The binder covered a patch of mixed character on a putative pre-16S rRNA nuclease from Candidatus Shapirobacteria. The patch took in the sides of neighbouring helices, the edge of a strand, the adjoining loops and the end of the chain, with charged side chains scattered among nonpolar ones. None of these binders was made or assayed, so every structure and effect on binding is a computed prediction.

Target sequence: MNLLGLDYGKVKIGLAFADGELAEPLKVIYRPDLLEQIAEVCRELKIEKLIMGISEGQSAVKTKEFAITLIDAVGLPIEYQDETLTSQEAVAKMKEVGKRVKDEDAISAALILQGYLDGQSNNITI

The starting design, a 66-residue minibinder: NPPLSPADRRRKAAVEREPRALALDPKVSRAIKREAYITYLIARLSSLPASVFQRELNKIRRKIAQ

Backbone model:
């Protein structure tokens, strides 16, 4: 099954792709025309389901509002994956190994999608 | 800060040596798979210039088109 992971943000959206057990970071997209850019990716990669990261509070509200418009644009099912923007995990690991990554949003989208693949559940606790 | 246990040091060494393989290993705990996956992403993204990242995207597109 071809899956697209999304890390929704006000300024930009991180994208990740999976067709097996390992999610791969794909790209970061920016305004304008976010819905059209996602729809094009969905067509090009023959995406069958979208996995959106979701947290709590106002961020979750904005994510759900965008998902409603996104469903209309792509006509594909959307599931939520409970995920912090896991900069803490990535930052901690970068410090440990002495490496830096410039585009943490691509990492976030991949972590969201991989969490979905590994669990196929919502066992991540908030 | 307590020092890492021998098991933790062995785990960290394995994760750094073969992060992708451990992330896919069904015999490895979820916590170790998660750490290995994060290590794999950091190693991959920290070593790739923007042009190489676009080339990897094009490989995925070609795979789907077949």
């Amino acid at each position: 099954m071809n899956l697209l992971g999304l890390d929704y943000g006000k300024v930009k959206i991180g994208l990740a792709f999976a067709d097996g057990e390992l999610a791969e970071p794909l790209k970061v997209i920016y305004r304008p025309d976010l819905l059209e850019q996602i729809a094009e990716v969905c067509r090009e990669l023959k995406i069958e389901k979208l996995i959106m990261g979701i947290s709590e509070g106002q961020s979750a509200v904005k994510t759900k509002e965008f998902a409603i418009t996104l469903i209309d644009a792509v006509g594909l099912p959307i599931e939520y994956q409970d995920e912090t923007l896991t900069s803490q995990e990535a930052v901690a690991k970068m410090k440990e190994v002495g490496k830096r990554v410039k585009d943490e949003d691509a990492i976030s989208a991949a972590l969201i999608l991989q969490g979905y693949l590994d669990g196929q559940s919502n066992n991540i606790t908030i | 800060n307590p020092p890492l246990s021998p098991a933790d040091r062995r785990r960290k060494a394995a994760v750094e040596r073969e992060p992708r393989a451990l992330a896919l290993d069904p015999k490895v705990s979820r916590a170790i798979k998660r750490e290995a996956y994060i290590t794999y992403l950091i190693a991959r993204l920290s070593s790739l210039p923007a042009s190489v990242f676009q080339r990897e995207l094009n490989k995925i597109r070609r795979k789907i088109a077949q």

Each variant was built on the best design so far, called the reference, and compared with it. Substitutions always refer to the binder.

## Variant 1: L57Q

L57Q came out about level with the starting design in the prediction. It replaced a nonpolar leucine in the binder's third helix with a polar amide of similar size. Neither design could be placed reliably on the target, so there were no dependable contacts to compare. The start remained the reference.

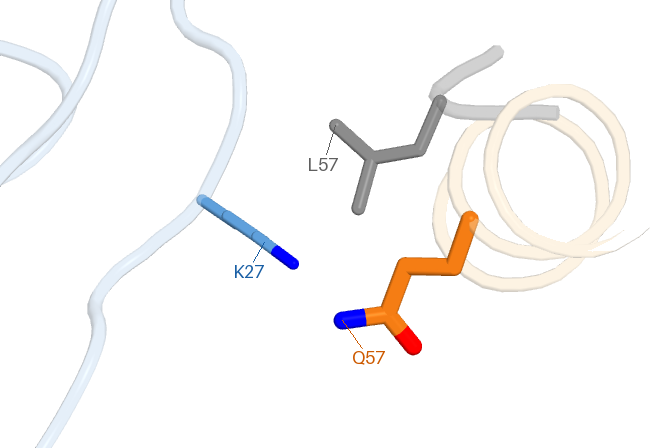
L57Q near target Lys27, with the old binder laid onto the new pose; in the close-ups, old side chains are gray, new ones orange and target residues blue. Throughout, dashed lines are the polar contacts of just the one model drawn; some don't hold up in repeat predictions, and the text doesn't count them.

## Variant 2: I38M + Y40F

With I38M + Y40F, the design came out behind in the prediction. Both changes lay in the second helix: methionine traded a branched side chain for a longer, flexible one, and phenylalanine removed the hydroxyl through which tyrosine can hydrogen-bond. The placement stayed uncertain, so the loss could not be traced to any contact, and the pair was dropped.

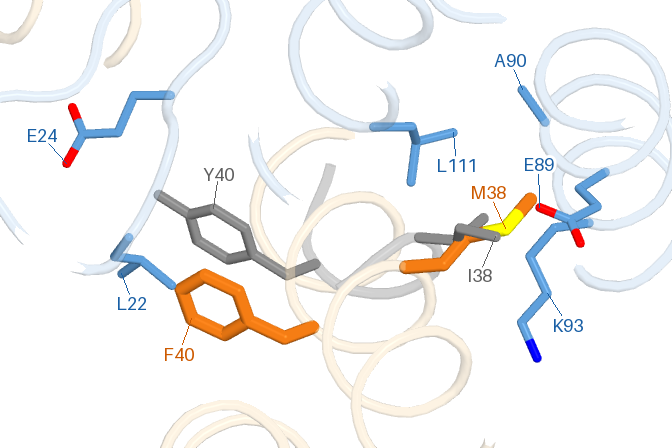
I38M + Y40F among target Leu22, Glu24, Glu89, Ala90, Lys93 and Leu111.

## Variant 3: L41H + R61K

The prediction put L41H + R61K behind the reference. Histidine brought a polar ring to a nonpolar position in the second helix, while lysine kept the positive charge in the third. The first was the bigger chemical change, but without a trustworthy binding mode neither could be blamed. Both were discarded.

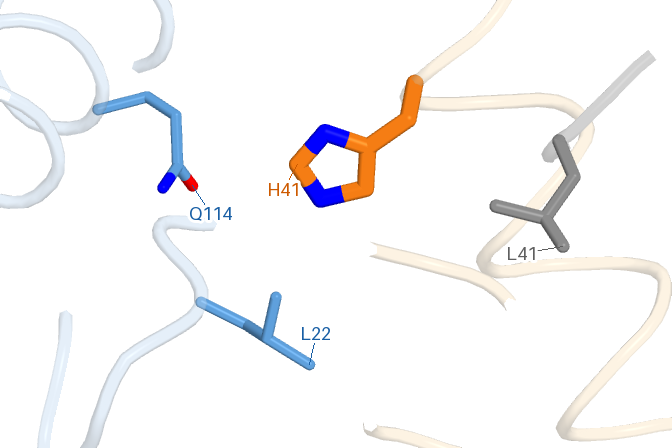
L41H beside target Leu22 and Gln114, with the old binder laid onto the new pose.

## Variant 4: A23R + I38L + F53L

A23R + I38L + F53L came out behind in the prediction and was not kept. It changed each helix, adding a long charged side chain to the first, moving a branch point in the second and removing an aromatic ring from the third. The model settled on no clear arrangement before or after, leaving the result unexplained.

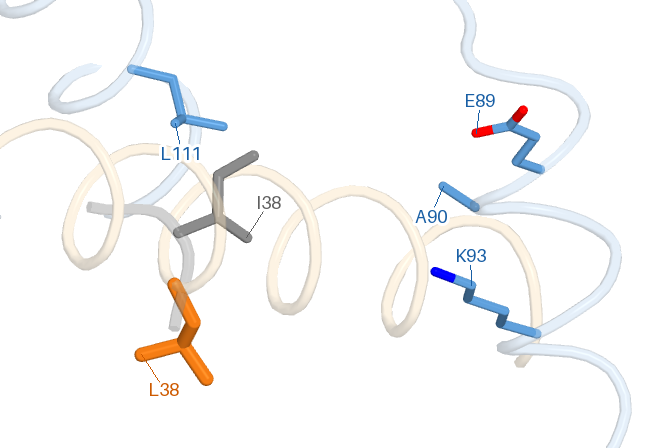
I38L with target Glu89, Ala90, Lys93 and Leu111.

## Variant 5: L24K + E35R + L45I

For L24K + E35R + L45I, the predicted result was a step behind the start. Lysine in the first helix and a charge reversal in the second made the binder more positive, while position 45 stayed nonpolar. These changes produced no credible docking position, and the reference was unchanged.

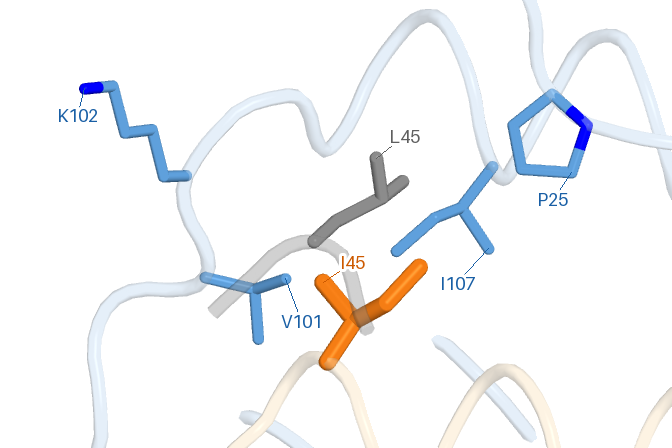
L45I near target Pro25, Val101, Lys102 and Ile107.

## Variant 6: R20Y + I38L + I42V

R20Y + I38L + I42V fell behind in the prediction. An aromatic ring replaced a positive charge in the first helix, and two isoleucines in the second were reshaped or shortened. The binder's location remained unresolved and the set was dropped. Every change at Ile38 had accompanied a loss, but always with other substitutions, so its own role was unclear.

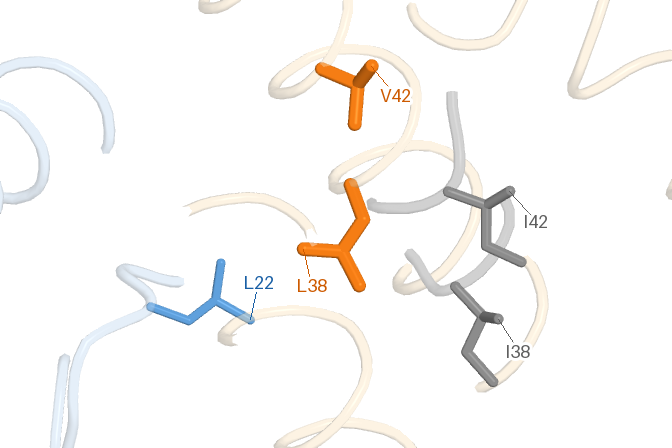
I38L + I42V with target Leu22, the old binder laid onto the new pose.

## Variant 7: L24W + E35F + Y37Q

The combination L24W + E35F + Y37Q came out behind in the prediction. It added large rings to the first and second helices and exchanged the ring at position 37 for an amide. Extra nonpolar surface generally helps only where it meets a complementary patch, and no such fit could be established here. The start was retained.

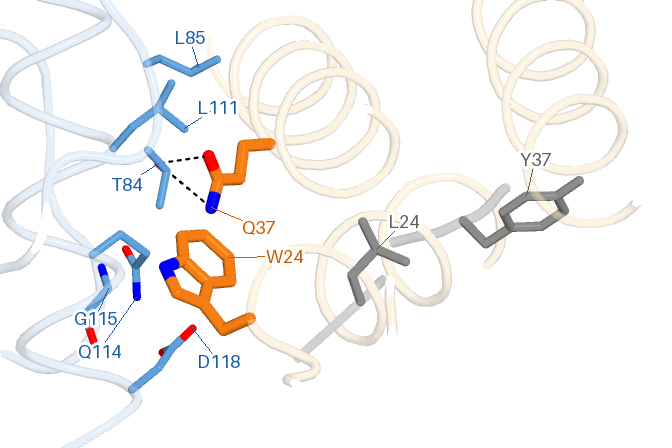
Y37Q + L24W with target Thr84, Leu85, Leu111, Gln114, Gly115 and Asp118, the old binder laid onto the new pose.

## Variant 8: R61L

On its own, R61L left the design behind the reference in the prediction. The loss could be assigned to exchanging this third-helix arginine for an uncharged leucine, but with both complexes uncertain, the contacts offered no reason for it. Arg61 stayed.

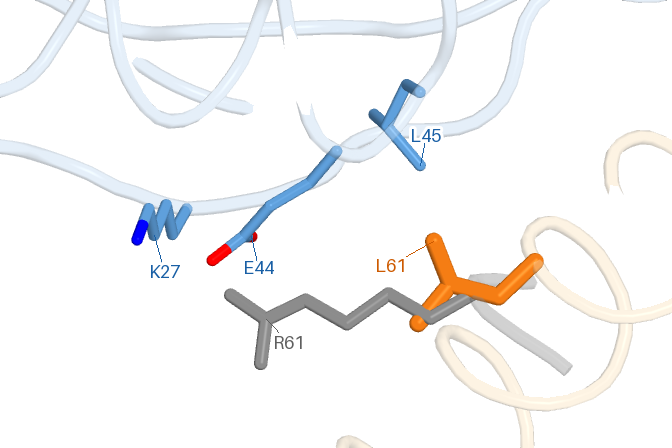
R61L near target Lys27, Glu44 and Leu45.

## Variant 9: R34W + E35M

R34W + E35M ended up behind the start in the prediction. Adjacent, oppositely charged residues in the second helix both became largely nonpolar, giving up their ability to form salt bridges. Whether that mattered could not be judged, because the binder still had no well-defined seat. Neither change was kept.

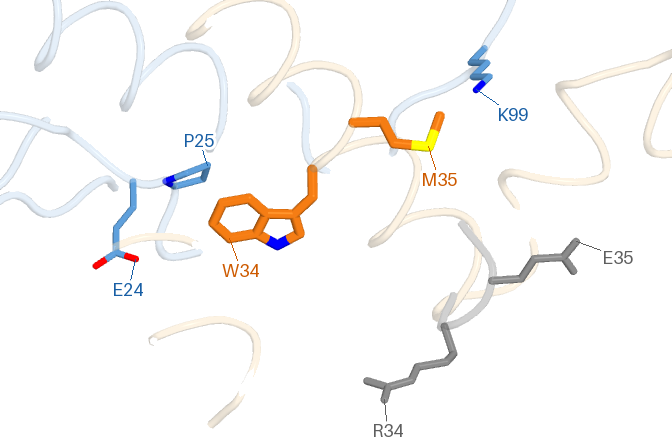
R34W + E35M with target Glu24, Pro25 and Lys99, the old binder laid onto the new pose.

## Variant 10: K33R + L45K

K33R + L45K came out ahead in the prediction, and for the first time the binder took up a well-defined position. Both changes were in the second helix. Arg33 made no lasting contact with the target. Lys45, however, lay against target Pro25 and Ile107, formed a salt bridge with Asp103, and hydrogen-bonded through its backbone to the backbone of Lys102.

Lysine suited this spot chemically: its hydrocarbon stem could cover nonpolar residues while its tip paired with an acid, which neither leucine nor isoleucine can do. That made L45K the likelier contributor, although it was never tried alone. Both substitutions were carried into the new reference.

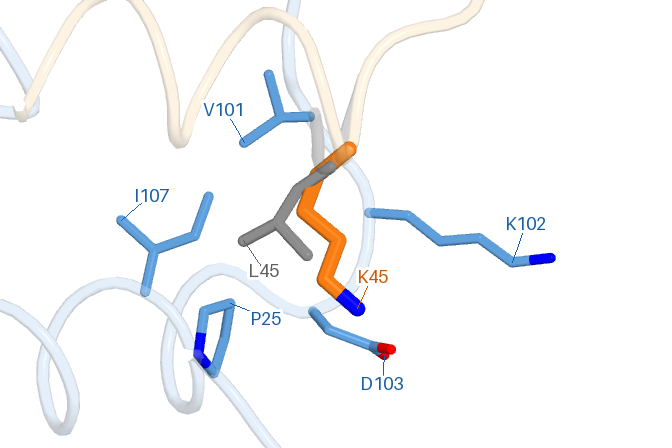
L45K among target Pro25, Val101, Lys102, Asp103 and Ile107.

## Variant 11: I42V

The single substitution I42V came out far behind the new reference in the prediction. Ile42, in the second helix, had rested against target Lys93 and Met94; with valine, the whole complex became uncertain again. Valine is only one carbon smaller, which suggested that this particular reference had little tolerance for reduced packing there. Ile42 was retained.

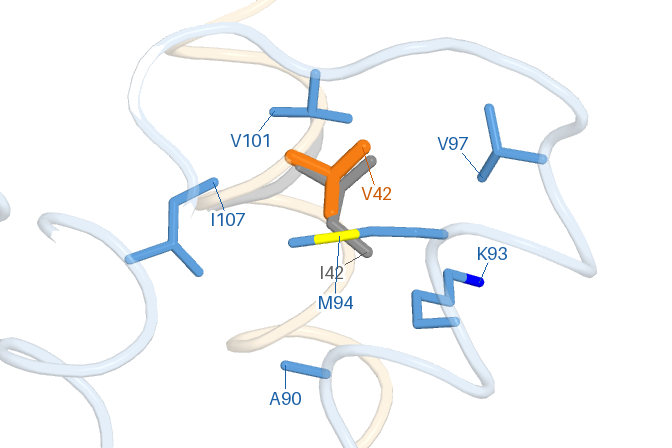
I42V with target Ala90, Lys93, Met94, Val97, Val101 and Ile107.

## Variant 12: I42V + I64V

In the prediction, I42V + I64V finished far behind and was discarded. Ile64, in the third helix, had made no consistent target contact, whereas Ile42 had met target Lys93 and Met94. The defined binding mode vanished. Since I42V alone had done the same on this reference, the result said little about position 64.

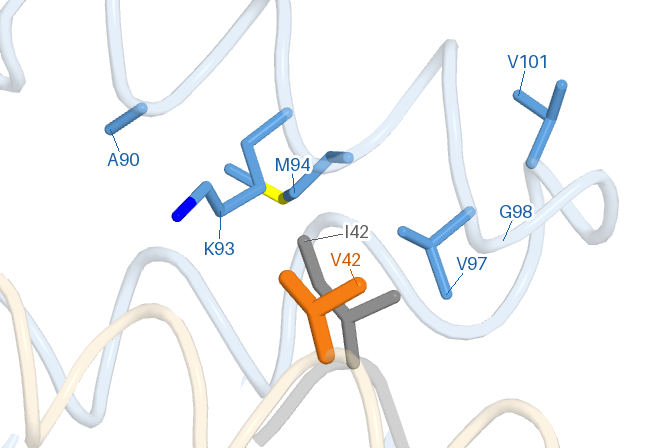
I42V beside target Ala90, Lys93, Met94, Val97, Gly98 and Val101.

## Variant 13: N1Q + R44W

N1Q + R44W came out behind the reference in the prediction. Asn1, at the start of the binder, had no persistent partner, but Arg44 in the second helix had formed a salt bridge with target Glu24. Tryptophan cannot supply that charge, a plausible though unisolated reason why the variant lost its reliable placement. Both changes were set aside.

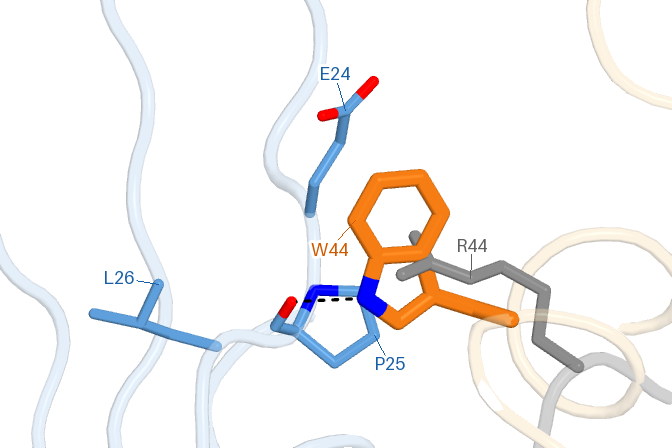
R44W near target Glu24, Pro25 and Leu26.

## Variant 14: E35D

E35D put the design far behind in the prediction. Glu35, in the second helix, had formed a salt bridge with target Lys93, and with aspartate the binder could no longer be located with confidence. The charge was preserved, so the shorter reach may have mattered in this background. The reference kept Glu35.

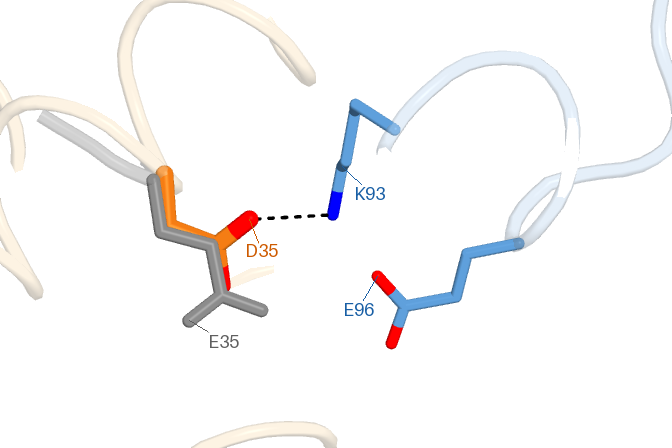
E35D with target Lys93 and Glu96.

## Variant 15: R33E + R34M

The prediction left R33E + R34M far behind the reference. Of these second-helix arginines, Arg33 had held no regular contact, while Arg34 had both leaned on target Glu89 and formed a salt bridge with it. Removing that positive charge and adding an acid next door probably made this stretch a poorer match for Glu89, though the two effects were not separated. The placement became unreliable, and both arginines stayed.

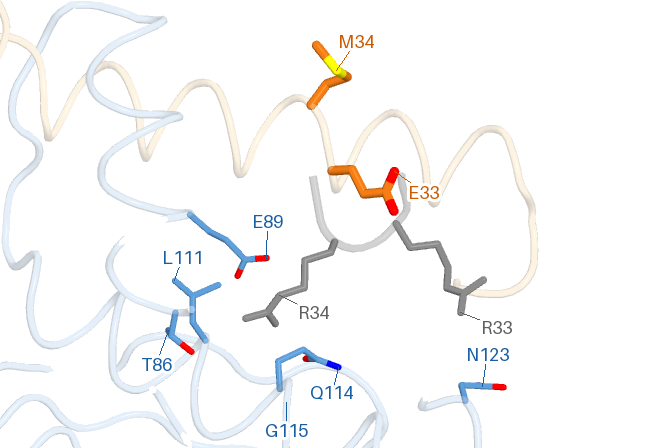
R33E + R34M with target Thr86, Glu89, Leu111, Gln114, Gly115 and Asn123, the variant laid onto the earlier design's pose.

## Variant 16: D8E

D8E came out ahead in the prediction and became the reference. Neither aspartate nor glutamate at this first-helix position engaged the target consistently. The gains appeared elsewhere: binder Pro26 settled against target Ile124, and binder Arg34 and Lys45 gained hydrogen bonds to the backbones of target Ile126 and Leu26, respectively.

Glutamate generally suits a helix better than aspartate does, so it may have steadied the binder's own fold. That was only an inference, since no direct contact explained the improvement.

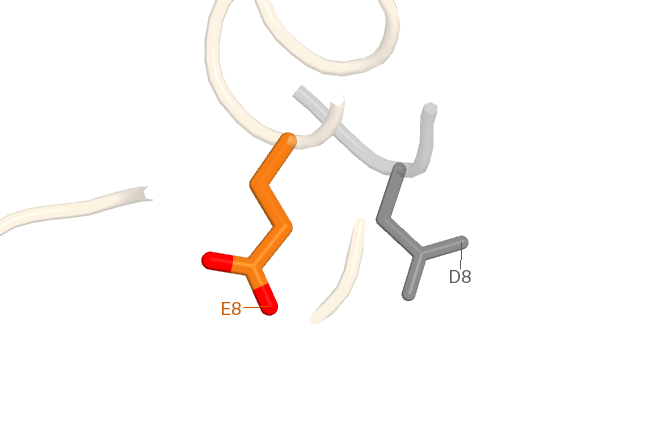
D8E, with no target residue close enough to be drawn.

## Variant 17: P19L + E35D + I42V

With P19L + E35D + I42V, the design moved ahead in the prediction, and all three were kept. Position 19, in the first helix, had no stable target contact as either proline or leucine. Asp35 preserved the salt bridge to target Lys93, and Val42 still met Lys93 and Met94. In the loop after the second helix, binder Ser47 gained a backbone-to-backbone hydrogen bond with target Arg100, and Leu48 came to rest against target Gly98.

E35D and I42V had each come out far behind before D8E and P19L were present, so their earlier costs depended on context. Replacing proline, which tends to disrupt helices, may have let the binder settle in a way that suited shorter side chains. No variant isolated P19L, however, so the credit belonged to the combination.

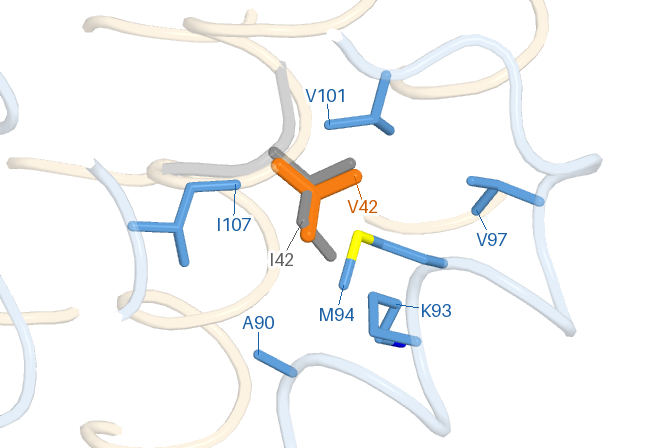
I42V surrounded by target Ala90, Lys93, Met94, Val97, Val101 and Ile107.

## What the predictions favored

Variant 17 was the best design overall, far ahead of the start in the prediction and with a confidently modelled interface. It carried D8E + P19L + K33R + E35D + I42V + L45K.

Final sequence: NPPLSPAERRRKAAVERELRALALDPKVSRAIRRDAYITYLVARKSSLPASVFQRELNKIRRKIAQ

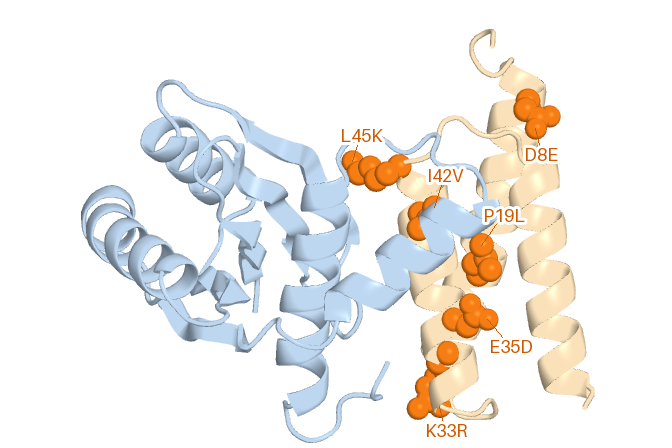
The whole final complex, with the target pale blue, the binder pale orange and the side chains that differ from the start as orange spheres.

The binder's second helix carried most of the modelled interface, with a largely nonpolar centre. Its Tyr37 lay against target Leu22, Leu111, Gln114 and Ile126, Ile38 against Glu89, Ala90 and Lys93, Leu41 against Pro25, Ile107, Ala110 and Leu111, and Val42 against Lys93 and Met94. Beside these, binder Leu48, Val52 and Phe53 covered target Val97, while Arg30, Arg33 and Arg34 hydrogen-bonded to the backbone of the target's tail.

Around that centre, the predictions favored matched charges: lysine at binder position 45 for target Asp103, arginine at 34 for Glu89, arginine at 44 for Glu24, and an acid at 35 for Lys93. Further salt bridges joined binder Arg20 to target Glu24, Arg30 to Asp118, Glu56 to Lys93 and Lys59 to Glu96, though Glu56 also sat near the like-charged Glu96. Away from the contact surface, the improved designs carried helix-friendly residues at positions 8 and 19.

The predictions argued against giving up the positive charges at 33, 34 and 44, although those changes were only tried in combinations. They also cautioned against shortening positions 35 or 42 in isolation, since aspartate and valine came out ahead only together and alongside the first-helix changes.